The binder covered a largely hydrophobic surface of the recombination protein RecR from Xanthomonas axonopodis pv. citri. A stretch rich in proline, glycine and leucine formed one side of this patch and the face of a helix formed the other, with charged and polar residues around the rim. All structures and binding outcomes described here came from computational prediction, and none was measured experimentally.

Target sequence: MSTLLEQLIEAFRVLPGVGQKSAQRMAYHVLEREREGGRRLAAALGSAVEKVGHCVQCRDFTESEICTICASSSRDRQQLCVVESPADRLAIEHATGYRGLYFILQGRLSPLDGIGPRELGLDRLSERLAAGEVTEMIIATNATVEGEATAHYLAQLARQHAVRPSRLAQGMPLGGELEYVDRGTLSHAFGTRSEVL

Starting minibinder, 87 residues: NEEEGETPEEKRLRLYKIYLEIYEKFASVFKFLGEKYGMDDELYRKFKAVVRKLRKALKEKDYEEFDKLEEEFFKLMKEFFAKAKSR

The two are predicted to dock like this:
Amino acid sequence: MSTLLEQLIEAFRVLPGVGQKSAQRMAYHVLEREREGGRRLAAALGSAVEKVGHCVQCRDFTESEICTICASSSRDRQQLCVVESPADRLAIEHATGYRGLYFILQGRLSPLDGIGPRELGLDRLSERLAAGEVTEMIIATNATVEGEATAHYLAQLARQHAVRPSRLAQGMPLGGELEYVDRGTLSHAFGTRSEVL
Amino acid sequence: NEEEGETPEEKRLRLYKIYLEIYEKFASVFKFLGEKYGMDDELYRKFKAVVRKLRKALKEKDYEEFDKLEEEFFKLMKEFFAKAKSR
Repeated sequence: MSTLLEQLIEAFRVLPGVGQKSAQRMAYHVLEREREGGRRLAAALGSAVEKVGHCVQCRDFTESEICTICASSSRDRQQLCVVESPADRLAIEHATGYRGLYFILQGRLSPLDGIGPRELGLDRLSERLAAGEVTEMIIATNATVEGEATAHYLAQLARQHAVRPSRLAQGMPLGGELEYVDRGTLSHAFGTRSEVL
Repeated sequence: NEEEGETPEEKRLRLYKIYLEIYEKFASVFKFLGEKYGMDDELYRKFKAVVRKLRKALKEKDYEEFDKLEEEFFKLMKEFFAKAKSR
């Protein structure tokens, strides 16, 4: 039987990137300096787990049936950006001027995680394209072998529905040194090099 | 679909037809990528055989067999990605 302190530490470890030492530090912080913050955290976790679901159109997190982006009349409904996760959607939304719609796979093909084609919501995506509003699909899946397989599938699906598929450019980071670029990015950039005109 | 008060069996059949189409397209994707990565066609022939069996299972409405064949497809997918990463 474990103590309440031990249970709290273990509970924090459910979070990605949080190991034993980090979880212990978080638990001590809450108990020593942030008890009211701890109560707010507990209430927020409880409410979100119970009430936040997935948008029926794009699969993003939302408390309603349809998220605010999908419900918005100000969005360009001809553009659909396909991403692997809500975090990727947020990154694009914050870093770019993109004003189209999104579709979130909520994962990637992953044999280790037991995620196959059936789990990516591709049936819903196919229905979305069949509705006829989308004219461009922007494929923003990650540059992995699994992501390339997904991207190729998505491109075929888009063309089947007369939707133009496009892929994010996979270039070198600005201001970076080659030795710090991940091998997949460097390999792709080298293989897709352009003539200097 | 839902406008006609679709029965549970009719909905199940419709969903499994969609799953079959997804697997057919992925088999085509793996053929293309296998060629791109310089693989022989042995693995693609296995993908094709599983898709054929999936189609037969669906025609017979043998959903339990269909689900077992999905596991086989998943195993082939693991093999494909492992080979692609070792190239």

The binder met RecR with its first and third helices. Helix 1 laid I22, F26 and V29 around target Y153, while helix 3 set F74, K78 and F81 around target P111. At the edges, binder D67 and E70 formed salt bridges with target R118, and binder K85 with target E146.

## Mutant 1: E21N

E21N was predicted to be neutral relative to the starting design. The glutamate, on helix 1, had made no persistent contact with RecR, and the asparagine only grazed target Q160. Binder K25 lost its hydrogen bond to that glutamine while binder Y16 gained one to target R118, so small changes may have offset each other. The edit was not kept.

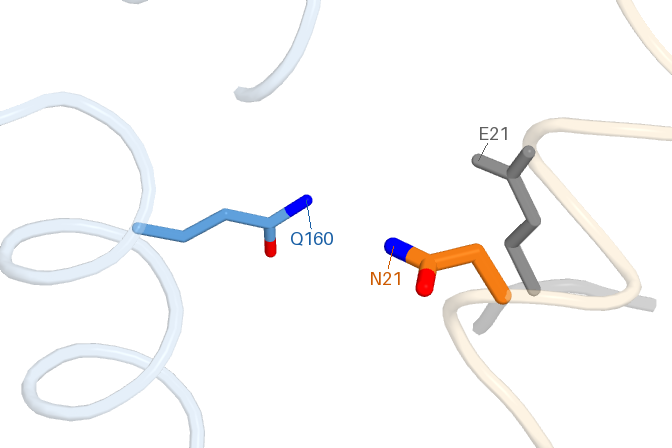
Binder edit E21N beside target Q160, with the old side chain in gray, the new one in orange and target residues in blue. Only one of the repeated predictions is pictured each time, with dashes for its possible hydrogen bonds; some don't hold up in repeat predictions, and the text doesn't count them.

## Mutant 2: Y19E+Y37K

Y19E+Y37K was predicted to be deleterious, and the starting design stayed. E19 still lay against target R118 and added a salt bridge to it, while K37 kept only the tyrosine's glancing contact with target V145. However, binder I18, I22 and Y23 lost their packing against target D123, L122 and P117, respectively. An ion pair at the rim perhaps could not repay looser packing along helix 1, though either edit could have been responsible.

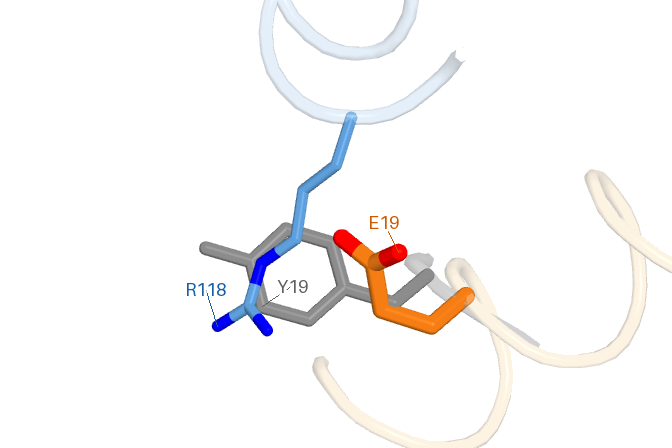
Binder edit Y19E beside target R118.

## Mutant 3: Y19S+D67W

The prediction for Y19S+D67W was deleterious, so the pair was dropped. Both original residues had engaged target R118, the tyrosine through packing and the aspartate through a salt bridge. Serine no longer reached the target, and the uncharged tryptophan only brushed the arginine. Loosening the hold on R118 from both helices at once was a plausible cause.

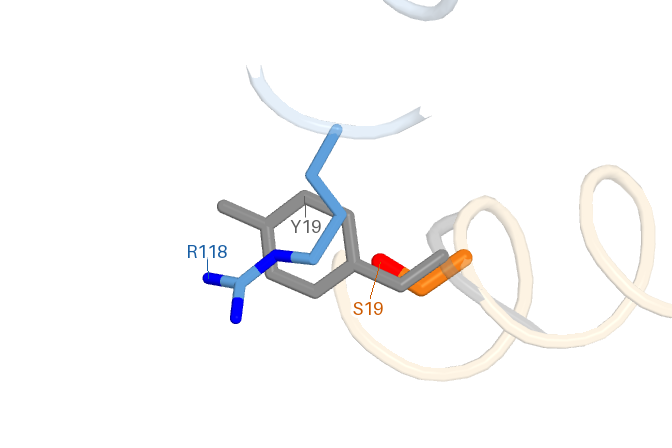
Binder edit Y19S with target R118.

## Mutant 4: K78A

K78A was predicted to be beneficial and became the best design so far. On helix 3, the lysine had rested against target P111, whereas alanine contacted both P111 and the neighboring L112. A methyl group probably suited this nonpolar spot better than a long, charged side chain, and alanine also favors a helical backbone. The gain came even though binder M77 lost contact with target P117.

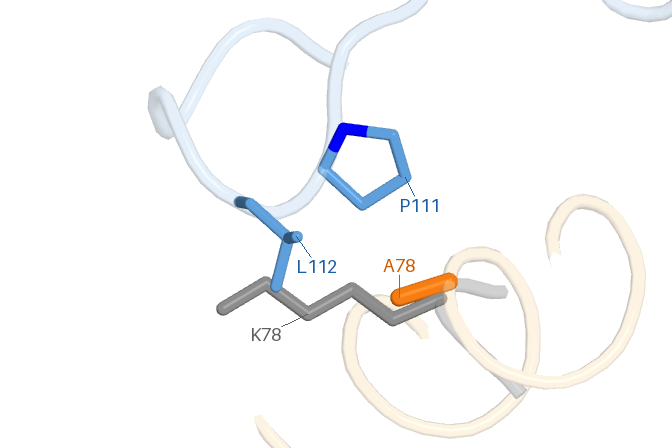
Binder edit K78A against target P111 and L112.

## Mutant 5: P8E+A78K

Made on the K78A design, P8E+A78K was predicted to be deleterious. Binder position 8 stayed off the interface with either residue. The restored lysine contacted target P111 and L112, as alanine had, but binder F74 came away from P111, and binder L33 and K36 lost their contacts with target E148. This agreed with a preference for alanine at 78, although P8E may have contributed. A78 was retained.

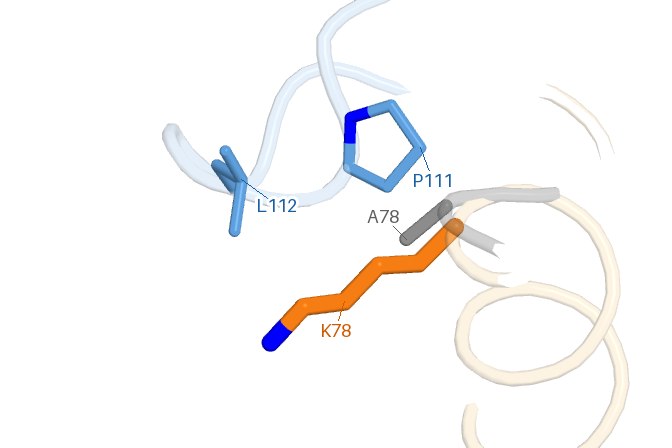
Binder edit A78K against target P111 and L112.

## Mutant 6: I18N+F26M

I18N+F26M had a deleterious predicted effect and was set aside. Binder F26 had sat in the middle of the patch, spanning target L109, P117, L122 and Y153, and methionine held on to Y153 alone. At the rim, N18 gave up the isoleucine's contact with target D123. A flexible chain probably filled the center less well than a broad ring, but the effects of the two edits could not be separated.

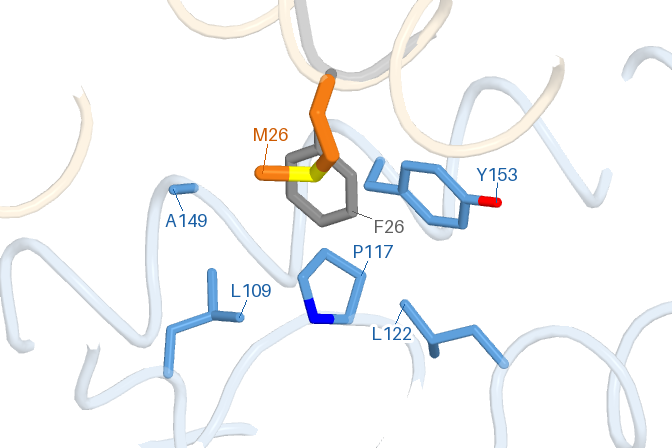
Binder edit F26M among target L109, P117, L122, A149 and Y153.

## Mutant 7: I22V+K85L

I22V+K85L was predicted to be strongly deleterious. Valine, one carbon smaller than isoleucine, still met target P117 and Y153 but fell short of L122 and D123. Near the end of helix 3, L85 exchanged the salt bridge to target E146 for a faint contact with target V145. The size of the setback may have reflected weakening of both the hydrophobic center and a distant charged anchor. Neither edit was carried forward.

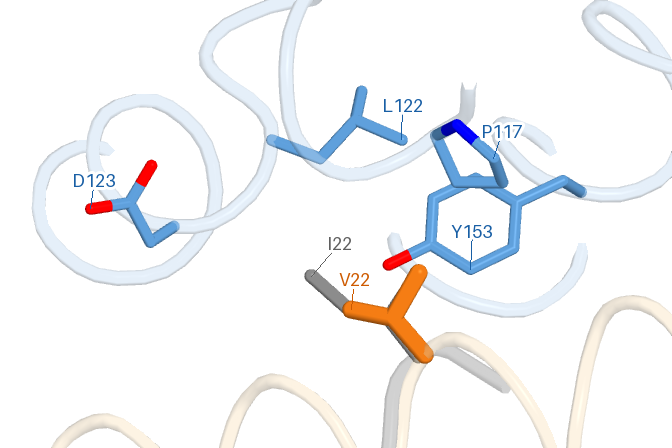
Binder edit I22V among target P117, L122, D123 and Y153.

## Mutant 8: S28N+F32Y

S28N+F32Y came out neutral in the prediction, leaving K78A as the best design so far. Asparagine made a hydrogen bond to target Q156, which serine had only skimmed, and Y32 leaned on target H152 as the phenylalanine had. Meanwhile binder L33 and K36 lost their contacts with target E148. Those losses may have canceled any gain, and exposed hydrogen bonds often add little because water competes for them.

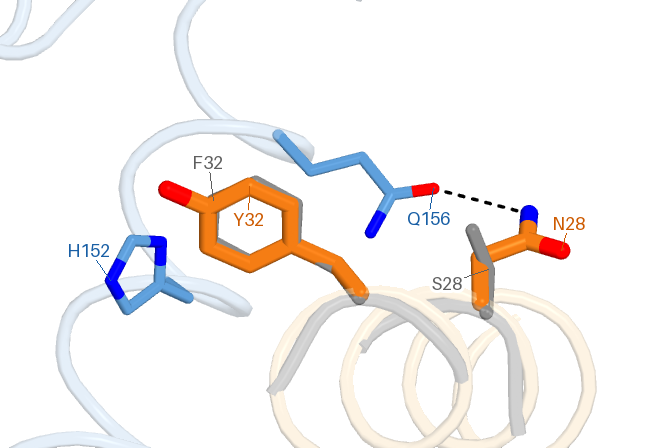
Binder edits F32Y and S28N with target H152 and Q156.

## Mutant 9: S28R+F81Y

Together, S28R+F81Y were predicted to be deleterious and were not kept. R28 also formed a hydrogen bond to target Q156. Y81 retained the phenylalanine's contacts with target P111, V145 and E146 but lost those with L109 and A149. The added hydroxyl may have fitted poorly between these nonpolar residues, though a cost from the arginine could not be excluded.

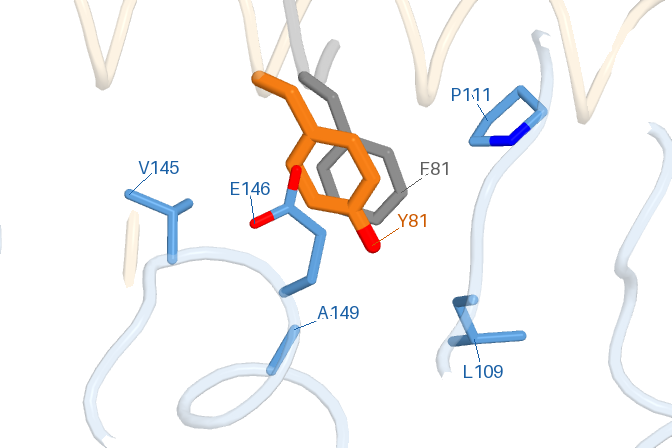
Binder edit F81Y among target L109, P111, V145, E146 and A149.

## Mutant 10: E2N+F74M

E2N+F74M was predicted to be slightly beneficial, and both edits joined K78A in the best design so far. Binder position 2 lay in a loop and engaged RecR with neither residue. M74 kept the phenylalanine's contacts with target P111, G114 and G116 but not P117, and elsewhere binder Y19 gained a hydrogen bond to target D123. Methionine may have adapted more easily to this glycine-rich surface, but the contacts did not clearly explain the gain.

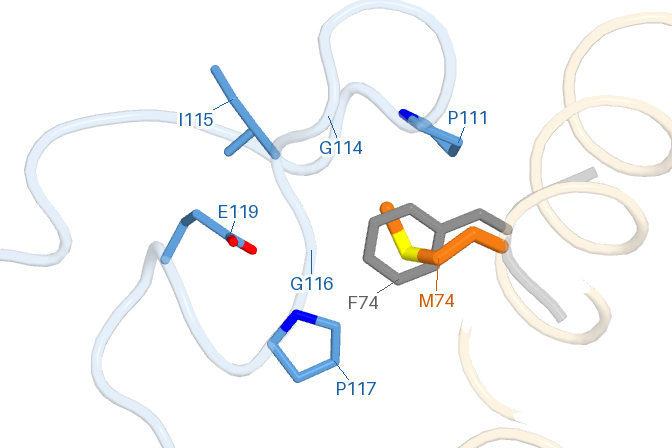
Binder edit F74M with target P111, G114, I115, G116, P117 and E119.

## Mutant 11: E21N+K25I

A slightly beneficial effect was predicted for E21N+K25I, and both edits were carried forward. Binder K25 had lain along target Y153, Q156 and L157 while donating a hydrogen bond to Q160. Isoleucine packed against all of these, and N21 supplied a hydrogen bond to Q160, which E21 had hardly reached. Since E21N alone had been neutral in the starting design, the gain probably came from the isoleucine or from the pair dividing the lysine's nonpolar and polar roles.

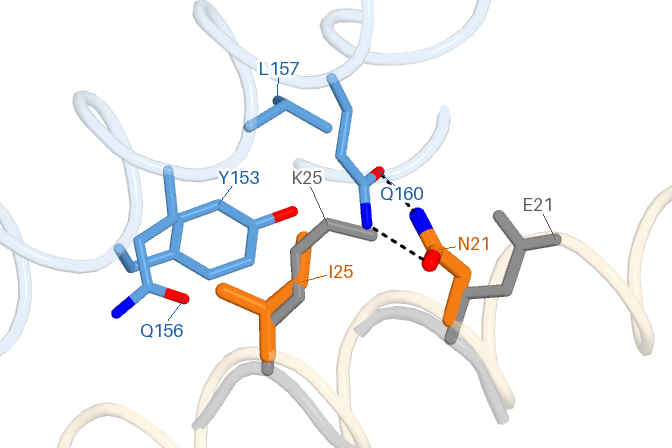
Binder edits K25I and E21N with target Y153, Q156, L157 and Q160.

## Mutant 12: Y19R

Y19R was predicted to be neutral and was not adopted. Arginine lost the tyrosine's packing and hydrogen bond with target D123 and stayed against target R118 despite their like charges. New contacts elsewhere may have compensated: binder I22 reached target D123, and binder L33 and K36 engaged target E148. Tyrosine was thus replaceable here, a reason not to blame position 19 alone for mutants 2 and 3.

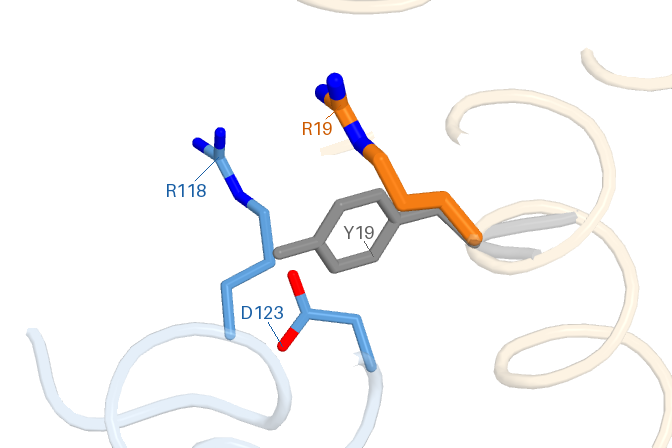
Binder edit Y19R beside target R118 and D123.

## Mutant 13: I22S+I25T

For I22S+I25T the prediction was deleterious, so both isoleucines stayed. S22 made a hydrogen bond to target Y153 but no longer reached P117 or L122. Similarly, T25 made one to target Q160 but lost L157. Small polar side chains probably left the target's leucines poorly covered, and the new hydrogen bonds did not appear to make up for it.

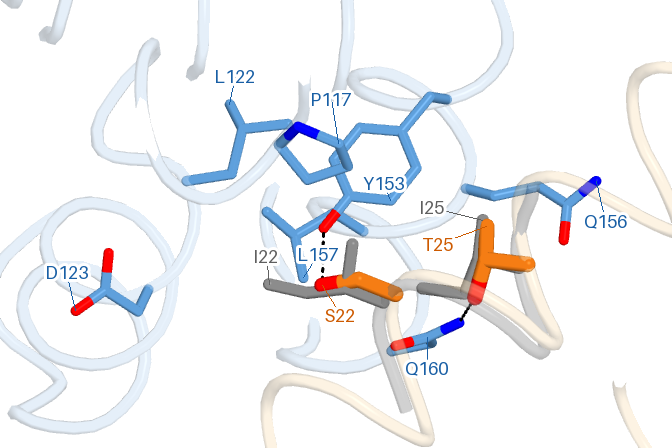
Binder edits I25T and I22S with target P117, L122, D123, Y153, Q156, L157 and Q160.

## Mutant 14: S28G+L33E

S28G+L33E was predicted to be neutral, and the best design so far was unchanged. Glycine removed only a marginal contact with target Q156, and E33 traded the leucine's packing against target A149 for a hydrogen bond to target H152. Binder D67 also regained its salt bridge to target R118. Both edited positions seemed peripheral enough to tolerate such exchanges.

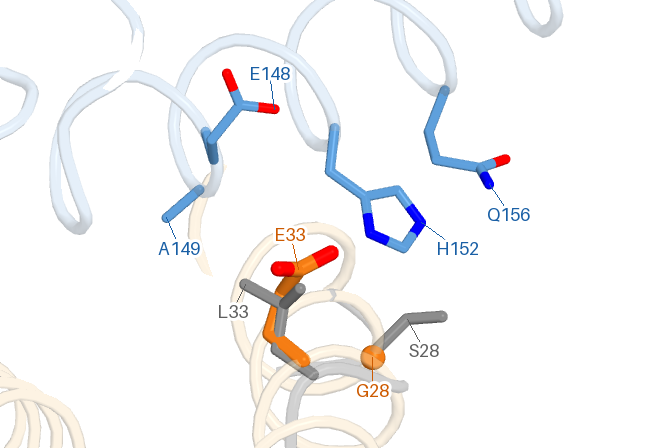
Binder edits L33E and S28G with target E148, A149, H152 and Q156.

## The final design and what RecR favors

The best design overall was mutant 11, carrying E2N+E21N+K25I+F74M+K78A. Relative to the start, these edits together were predicted to be strongly beneficial, and the interface was modelled with confidence.

Final sequence: NNEEGETPEEKRLRLYKIYLNIYEIFASVFKFLGEKYGMDDELYRKFKAVVRKLRKALKEKDYEEFDKLEEEFMKLMAEFFAKAKSR

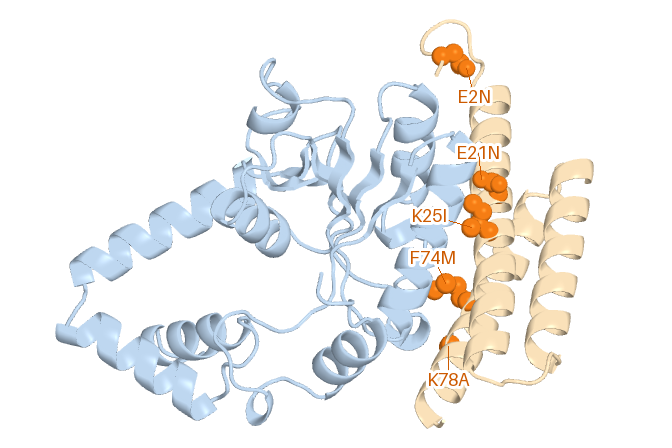
The whole final complex, with the target in pale blue, the binder in pale orange and side chains that differ from the start as orange spheres.

The predictions favored a hydrophobic ridge on binder helix 1, with isoleucines at 22 and 25, phenylalanine at 26 and valine at 29 surrounding target Y153 and reaching L109, P117, L122 and L157. On helix 3, they favored a small nonpolar residue at 78 against target P111 and L112, phenylalanine at 81 and, more tentatively, methionine at 74. Around this center, the preferred design paired binder R14, E70 and K85 with the opposite charges of target E127, R118 and E146, and binder N21 with target Q160. Binder positions 19, 28, 32 and 33 accepted some substitutions without predicted gain.

The predictions argued against smaller or polar residues at binder 22 and 25, removing the ring at 26, adding a hydroxyl at 81, placing lysine at 78 and giving up the charge at 85, although most of these warnings rested on paired edits. New hydrogen bonds or salt bridges were not favored when they came with lost packing at the center of the patch.